Scientist: The target is UPF0234 protein C0617_11405, with this sequence: MPSFDIVSKADMQEVDNAVNQTSKEIAQRYDFKGTHNEIALEEDSILLLGADDYKLDAMIDVLKGKLVRRSVSPKCLDFGKKEPASGGAVRQRVAIVQGVSKEKGKEIVKIVKETKIKVQAQIMEDQVRVTGKKIDDLQEVMGLLKKKDLGIELQFVNMRS

The starting minibinder is: DDEEDEEELAAFARYVREVIRSGDKEDIRFALVYLKHWLRKHRDNPRVARRLRELMRALERAQ

Co-folded model of the target and the binder:
Amino acid sequence: MPSFDIVSKADMQEVDNAVNQTSKEIAQRYDFKGTHNEIALEEDSILLLGADDYKLDAMIDVLKGKLVRRSVSPKCLDFGKKEPASGGAVRQRVAIVQGVSKEKGKEIVKIVKETKIKVQAQIMEDQVRVTGKKIDDLQEVMGLLKKKDLGIELQFVNMRS
Amino acid sequence: DDEEDEEELAAFARYVREVIRSGDKEDIRFALVYLKHWLRKHRDNPRVARRLRELMRALERAQ
């Protein structure tokens, strides 16, 4: 029976690439000259150090731009608290959100049911599987879900006839 | 180039020493993450890698 999977996975290689590009830009930009700033990825968290709150926010804006150019939605970013650091600096941990939570899965199932398209949505551990008799119905559901703002980035994968 | 890398390394080394002097455990934890990133960035330069490993040992002793 035709099916596809709804997943929410950040491409961690592209995230790492975006972090490296951000680091390079910050090192060369005039408005960061004479200040010490750091950005690095550890596992699924981005750790930022800004010389001050303004510099930290500017680094985040640069990072978001690099992510978008690499087709990684900034919606995957979960911002931790800004904390004071040594020397008057500000540090912040930004987690990369992975997978479809149970709560988001239930929301997706509700949306699919509300379409009244003849498909079934099944919550699995960290994804949702959509099955139906007609590929056109699956494609229609996929299109409608792409238009919804669920607060997380979705990918539609494993299309099967 | 090598000269720009040396200036950047010097600034990073000053930051690491400041963090060690502060004794702030969370700052030390973050600095170790940045240092691992620096080691990865400079893995093809043995002189820089040696200096970074010295800084790493100093940070680890301060944990």
């Amino acid at each position: 029976m035709p099916s596809f999977d709804i997943v929410s996975k950040a491409d961690m290689q592209e995230v790492d690439n975006a972090v490296n590009q951000t680091s390079k830009e910050i090192a060369q930009r005039y408005d960061f000259k004479g200040t010490h700033n750091e950005i690095a990825l550890e596992e699924d968290s981005i750790l930022l150090l800004g010389a001050d709150d303004y510099k930290l926010d500017a680094m985040i804006d640069v990072l978001k731009g690099k992510l978008v150019r690499r087709s990684v939605s900034p919606k995957c970013l979960d911002f931790g608290k800004k904390e004071p650091a040594s020397g008057g600096a500000v540090r912040q941990r930004v987690a990369i959100v992975q997978g479809v939570s149970k709560e988001k899965g239930k929301e997706i199932v509700k949306i699919v049911k509300e379409t009244k398209i003849k498909v079934q949505a099944q919550i699995m551990e960290d994804q949702v599987r959509v099955t139906g008799k007609k590929i056109d119905d699956l494609q229609e559901v996929m299109g409608l879900l792409k238009k919804k703002d669920l607060g997380i980035e979705l990918q539609f994968v494993n299309m099967r006839s | 180039d090598d000269e720009e890398d040396e200036e950047e390394l010097a600034a990073f080394a000053r930051y690491v020493r400041e963090v060690i002097r502060s004794g702030d455990k969370e700052d030390i934890r973050f600095a170790l993450v940045y240092l691992k990133h620096w080691l990865r960035k400079h893995r093809d330069n043995p002189r820089v890698a040696r200096r970074l490993r010295e800084l790493m040992r100093a940070l680890e002793r301060a944990q």

Colleague: All structures here are modeled, so every effect on binding is a prediction rather than a measurement.

Scientist: What does p.Phe30Leu do in the binder's second helix?

Colleague: It ranks worse than the starting design. Leucine still meets the target's Leu47 and Arg91, but binder Ser22 loses its hydrogen bond to target Ser86, and binder Asp27 leaves target Ala85. A broad aromatic ring may seat this region better.

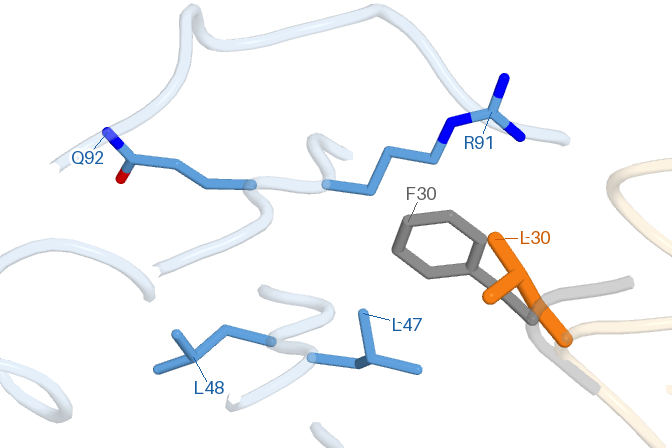
Position 30 in p.Phe30Leu beside target Leu47 and Arg91, with the old side chain gray, the new orange and target residues blue. Only one of the repeated predictions is pictured each time, with dashes for its possible hydrogen bonds; the text follows the consensus of the predictions, so the two can differ.

Scientist: Back on the starting design, what about p.Glu18Thr/p.Tyr34Lys?

Colleague: That is a large predicted loss, with no reliable bound arrangement. Glu18, in the first helix, only grazes the target, whereas Tyr34, in the second, lies against target Glu38, Ala40, Leu47 and Leu49. Putting a charge on that largely nonpolar surface is the likelier cause, though both changes come together.

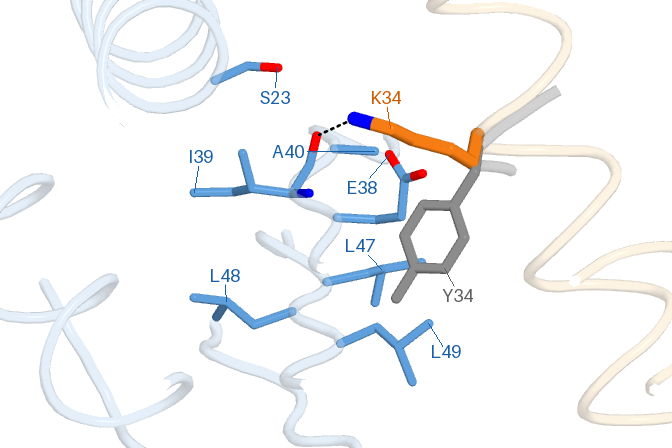
The p.Tyr34Lys replacement with target Glu38, Ala40, Leu47 and Leu49.

Scientist: And p.Phe12Gln, in the first helix?

Colleague: Predicted binding is reduced. The ring's contact with target Glu38 becomes a hydrogen bond, while binder Ser22 and Glu26 disengage from target Ser86 and Arg91, respectively. An exposed hydrogen bond competes with water and may not repay the lost nonpolar contact.

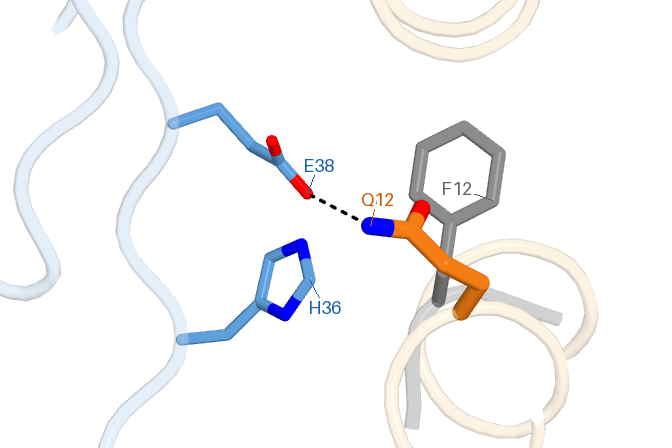
The p.Phe12Gln replacement near target His36 and Glu38.

Scientist: How does p.Tyr34Arg fare alone?

Colleague: It ranks far worse, and the complex cannot be modeled with confidence. Tyrosine's ring covers the target's strands, and the residue hydrogen-bonds to the backbone of target Leu48 and Leu49. A flexible, charged side chain seems a poor substitute, even with the target's acidic Glu38 nearby.

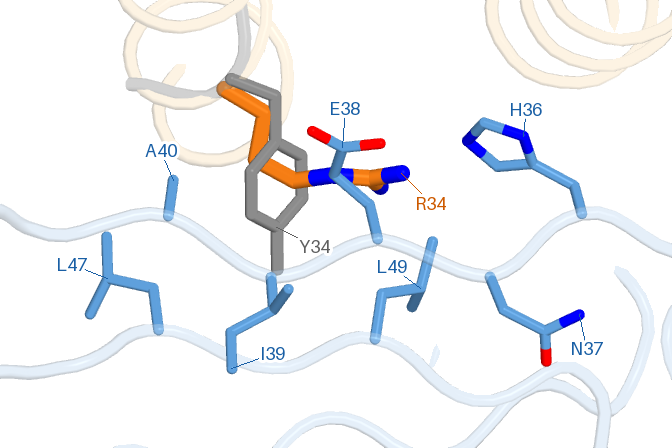
The p.Tyr34Arg replacement with target Glu38, Leu47 and Leu49.

Scientist: What happens with p.Ala11Gln, in the first helix?

Colleague: It brings a predicted gain and becomes the working design. Alanine hardly reaches His36 in a target loop, while the longer glutamine rests against it, plausibly extending the interface. Binder Asp24 also forms a salt bridge with target Arg91.

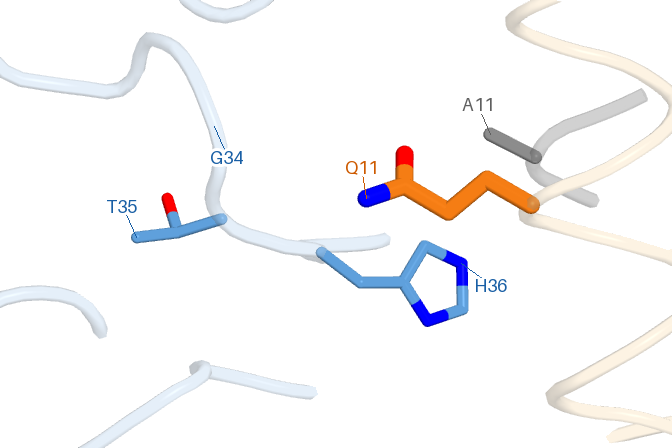
The p.Ala11Gln replacement beside target Thr35 and His36.

Scientist: On that background, what about p.Asp27Val/p.Phe30Trp, both in the second helix?

Colleague: The pair ranks worse. Tryptophan extends the ring's contacts to target Arg93, but valine gives up Asp27's hydrogen bonds to target Ser86 and salt bridge to target Arg91. Binder Ser22 and Asp24 lose their bonds there too. Dismantling this polar network probably matters, although tryptophan's bulk could contribute.

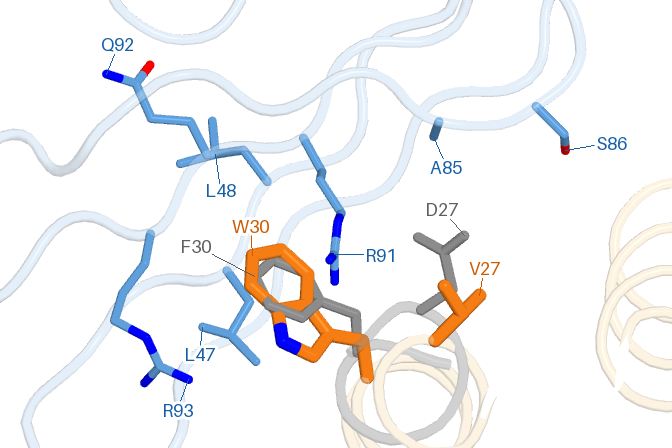
The p.Asp27Val/p.Phe30Trp replacements with target Leu47, Ser86, Arg91 and Arg93.

Scientist: And p.Glu26Val/p.Arg47Tyr?

Colleague: Predicted binding is improved, so both join the working design. Valine, in the second helix, touches target Arg91 as glutamate did, and binder position 47, in the third, has no stable target contact either way. Binder Tyr15 gains target Ser86, while binder Tyr34 loses target Ala40. These contacts don't clearly explain the gain.

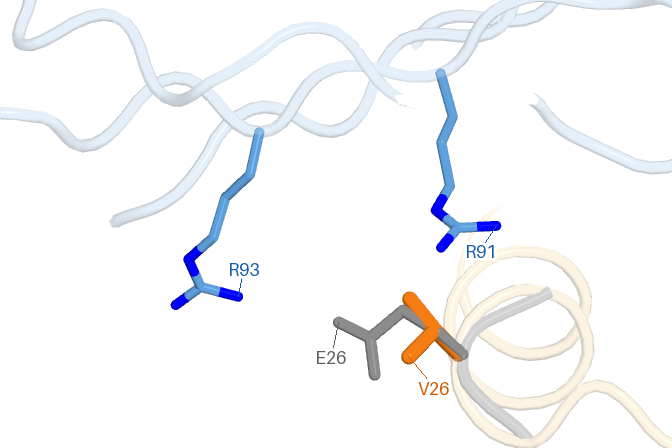
The p.Glu26Val replacement near target Arg91 and Arg93.

Scientist: What comes of p.Phe12Lys/p.Asp27Ser?

Colleague: A large predicted loss. Lysine makes a salt bridge with target Glu38, but serine exchanges Asp27's contacts with target Ala85, Ser86 and Arg91 for a hydrogen bond to Arg91. Binder Tyr15 and Ser22 also let go of that Ser86. Either replacement could hurt, and the new charge pair does not compensate.

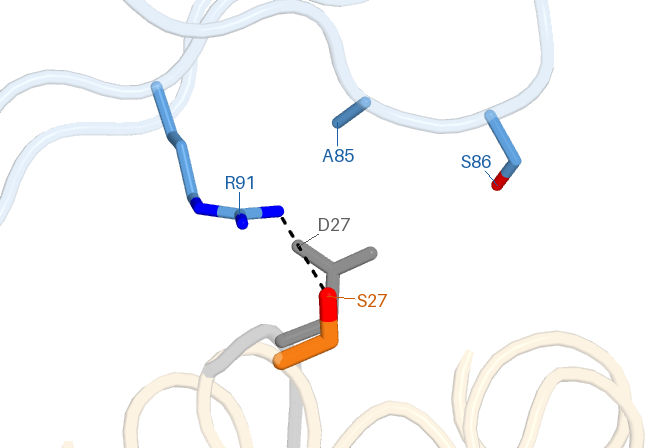
The p.Asp27Ser replacement with target Ala85, Ser86 and Arg91.

Scientist: How about p.Glu18Ser/p.Val33Met?

Colleague: This ranks far below the working design. There, Glu18 touches target Ser86 and hydrogen-bonds to the target's Gly87 backbone; the shorter serine holds neither. Methionine, in the second helix, keeps target Glu42 and Leu47 but loses Ala40. Binder Tyr15, Ser22 and Asp24 shed contacts too, suggesting a looser hold around target Ser86 and Arg91.

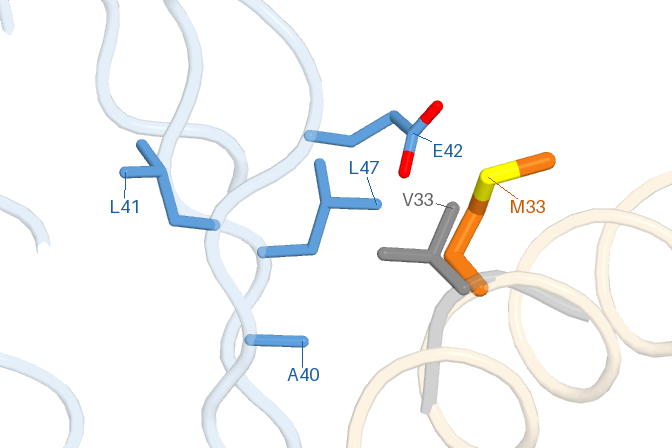
The p.Val33Met replacement beside target Ala40, Glu42 and Leu47.

Scientist: What does p.Glu8Lys/p.Tyr34Phe do?

Colleague: It ranks better, and both are carried forward. Lysine, in the first helix, forms a salt bridge with target Glu38, where glutamate had a like charge. Phenylalanine lacks the hydroxyl and loses the backbone hydrogen bonds, yet lies against target Glu38 through Ala40 and Leu47 through Leu49. Binder Gln11 also gains a hydrogen bond to the target's Thr35 backbone. The hydroxyl looks dispensable, but neither replacement earns sole credit.

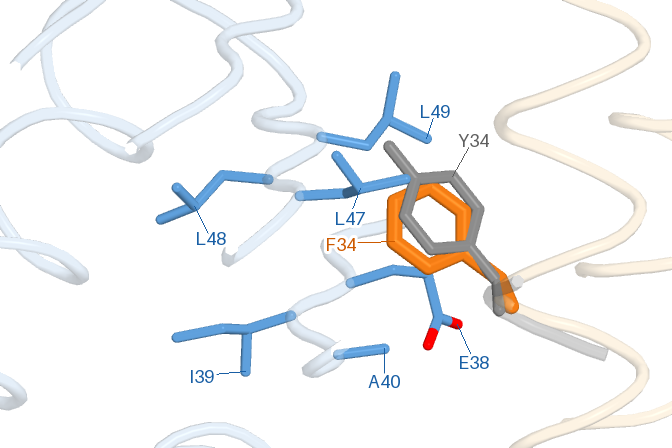
The p.Tyr34Phe replacement with target Ile39, Ala40, Leu47 and Leu49.

Scientist: From there, what about p.Lys8Met/p.His37Ala?

Colleague: Predicted binding is essentially unchanged, so the working design stays. Methionine drops the salt bridge with target Glu38, and alanine, in the second helix, only brushes target Ala40. Binder Glu18 engages target Ser86 and Gly87, perhaps compensating. Neither the bridge nor the histidine seems essential.

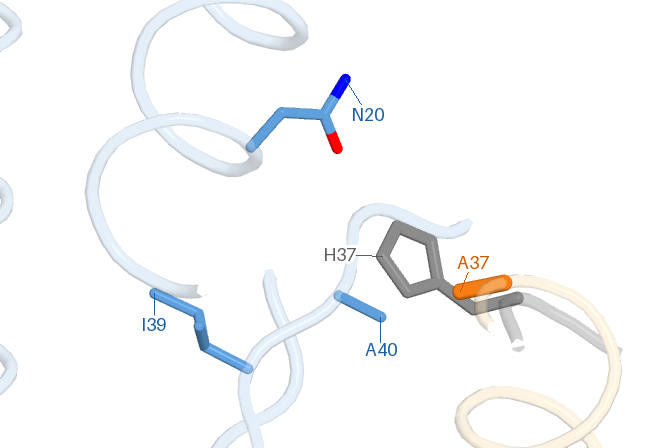
The p.His37Ala replacement near target Ile39 and Ala40.

Scientist: And p.Phe12Leu?

Colleague: It ranks about level and isn't kept. Leucine makes much lighter contact with target His36 and Glu38 than the ring does. Binder Glu18 again engages the target's Ser86 loop as binder Ser22 releases it. Given glutamine's result, nonpolar character may matter more here than size.

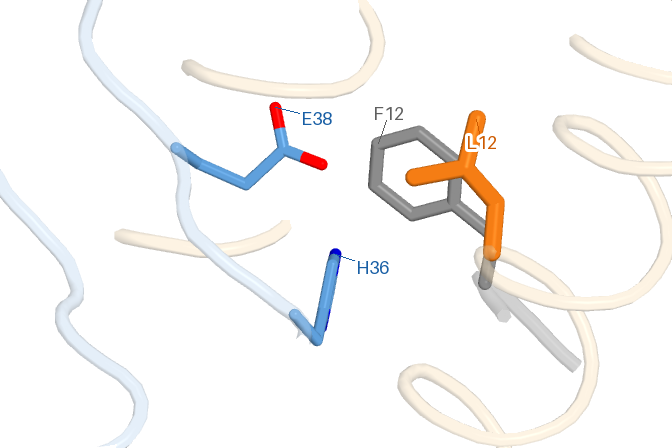
The p.Phe12Leu replacement beside target His36 and Glu38.

Scientist: What if it is combined, as p.Phe12Leu/p.His37Val?

Colleague: There is no clear predicted gain or loss, and neither is adopted. Leucine behaves as before, and valine preserves histidine's contact with target Ala40. Position 37 appears to tolerate small nonpolar side chains.

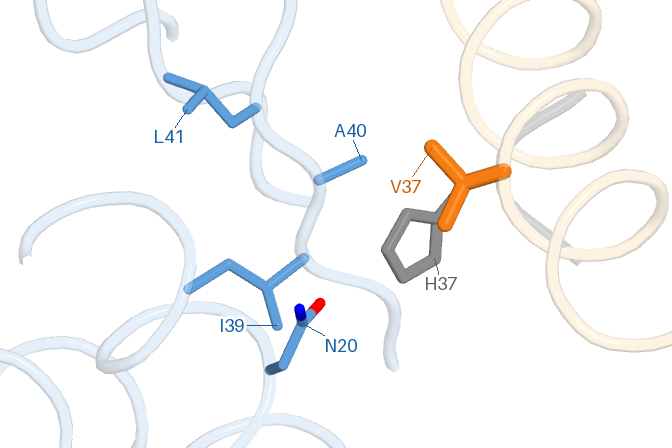
The p.His37Val replacement near target Ile39 and Ala40.

Scientist: How does p.Val33Ile/p.Phe34Met turn out?

Colleague: Predicted binding is greatly reduced. Isoleucine keeps valine's partners, target Glu42 and Leu47, but methionine loses the ring's contacts with target Ile39, Ala40 and Leu49. Binder Phe30 picks up target Leu48 and Leu49, suggesting a rearranged interface. Hydrophobicity without a flat ring may be insufficient at 34, though isoleucine's extra bulk could share the blame.

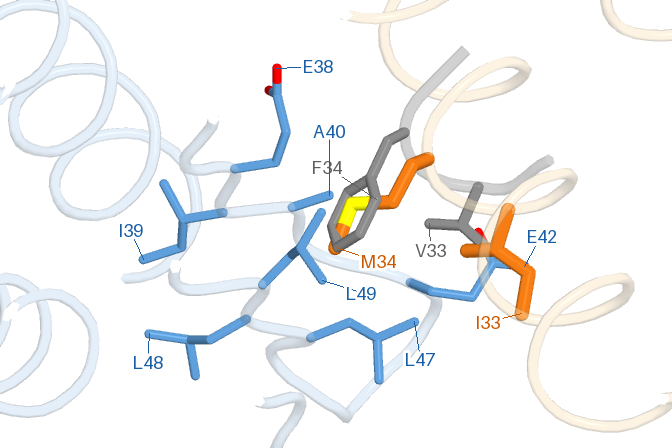
The p.Val33Ile/p.Phe34Met replacements with target Ala40, Glu42, Leu47 and Leu49.

Scientist: And p.Phe12Tyr/p.Tyr15Gln, both in the first helix?

Colleague: The result is a predicted loss. Tyrosine at 12 retains the ring contacts and adds a hydrogen bond to target Glu38. Glutamine at 15 keeps target His36 but no longer reaches Leu49. Uncovering that leucine is a plausible cost, but so is adding polarity at 12.

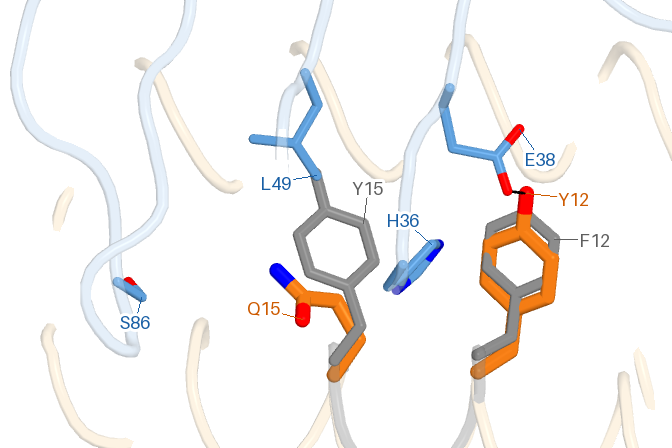
The p.Phe12Tyr/p.Tyr15Gln replacements with target His36, Glu38 and Leu49.

Scientist: What about p.Asp24Ser/p.Phe30Tyr?

Colleague: The ranking hardly moves, so the working design stands. Serine, in the binder loop before the second helix, forfeits the salt bridge with target Arg91. Tyrosine keeps the ring's contacts with target Leu47, Arg91 and Gln92 and adds a hydrogen bond to the target's Arg93 backbone. The effects may cancel, or both may be small.

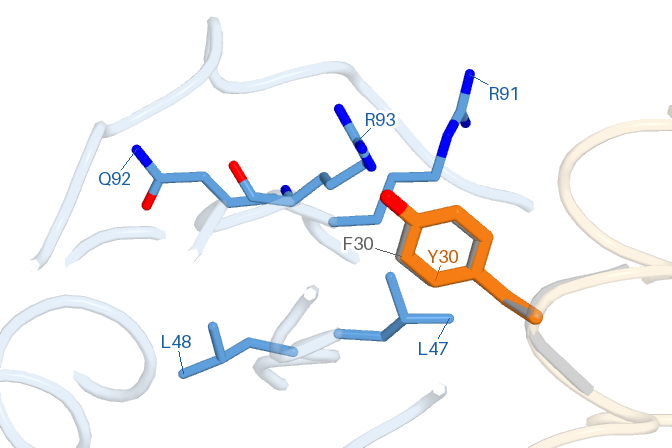
The p.Phe30Tyr replacement with target Leu47, Arg91, Gln92 and Arg93.

Scientist: And p.Glu18Ser/p.Asp27Tyr?

Colleague: It ranks far worse, and no dependable complex emerges. Glu18 only skims the target in this working design, while Asp27 bonds to target Ser86 and Arg91. A bulky, uncharged tyrosine probably disrupts that network, although the serine also featured in an earlier large predicted loss.

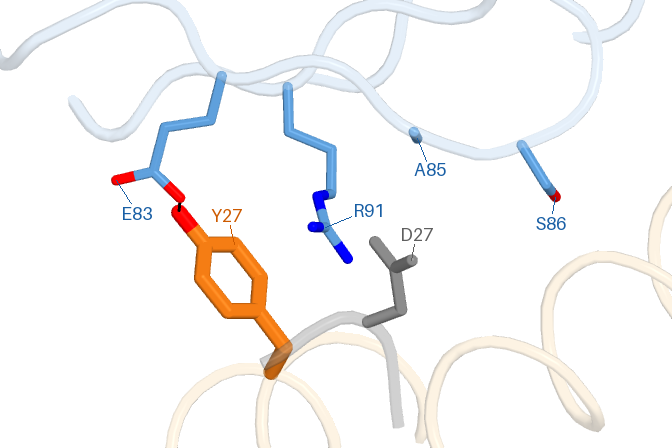
The p.Asp27Tyr replacement near target Ala85, Ser86 and Arg91.

Scientist: Which design is best overall?

Colleague: The one carrying p.Glu8Lys/p.Ala11Gln/p.Glu26Val/p.Tyr34Phe/p.Arg47Tyr. It ranks far better than the start, with a confidently predicted interface, and reads: DDEEDEEKLAQFARYVREVIRSGDKVDIRFALVFLKHWLRKHRDNPYVARRLRELMRALERAQ

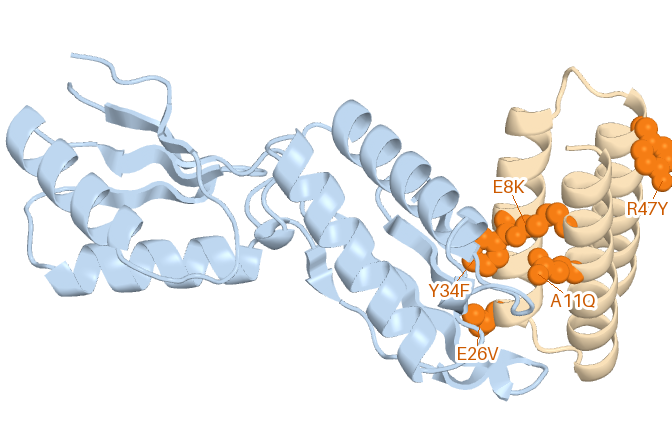
The final complex, with the target pale blue, the binder pale orange and side chains that differ from the start as orange spheres.

Scientist: So what does this target want from a binder?

Colleague: The predictions favor aromatic cover over the target's Leu47 and Leu49: phenylalanine at binder position 34, phenylalanine or tyrosine at 30, and tyrosine at 15, with a compact valine at 33. They also favor aspartate at binder position 27, pairing with target Arg91 and hydrogen-bonding to target Ser86. Near target His36, they favor glutamine at binder position 11 and a nonpolar residue at 12. Binder positions 8, 24 and 37 appear more forgiving.

The predictions argue against a positive charge at 34, leucine at 30 and glutamine at 12. Replacing the binder's Asp27, Glu18 or Val33 also looks risky, though those changes appear only in pairs. A new hydrogen bond or salt bridge is no assurance of a predicted gain when ring contacts or the Asp27 network are given up.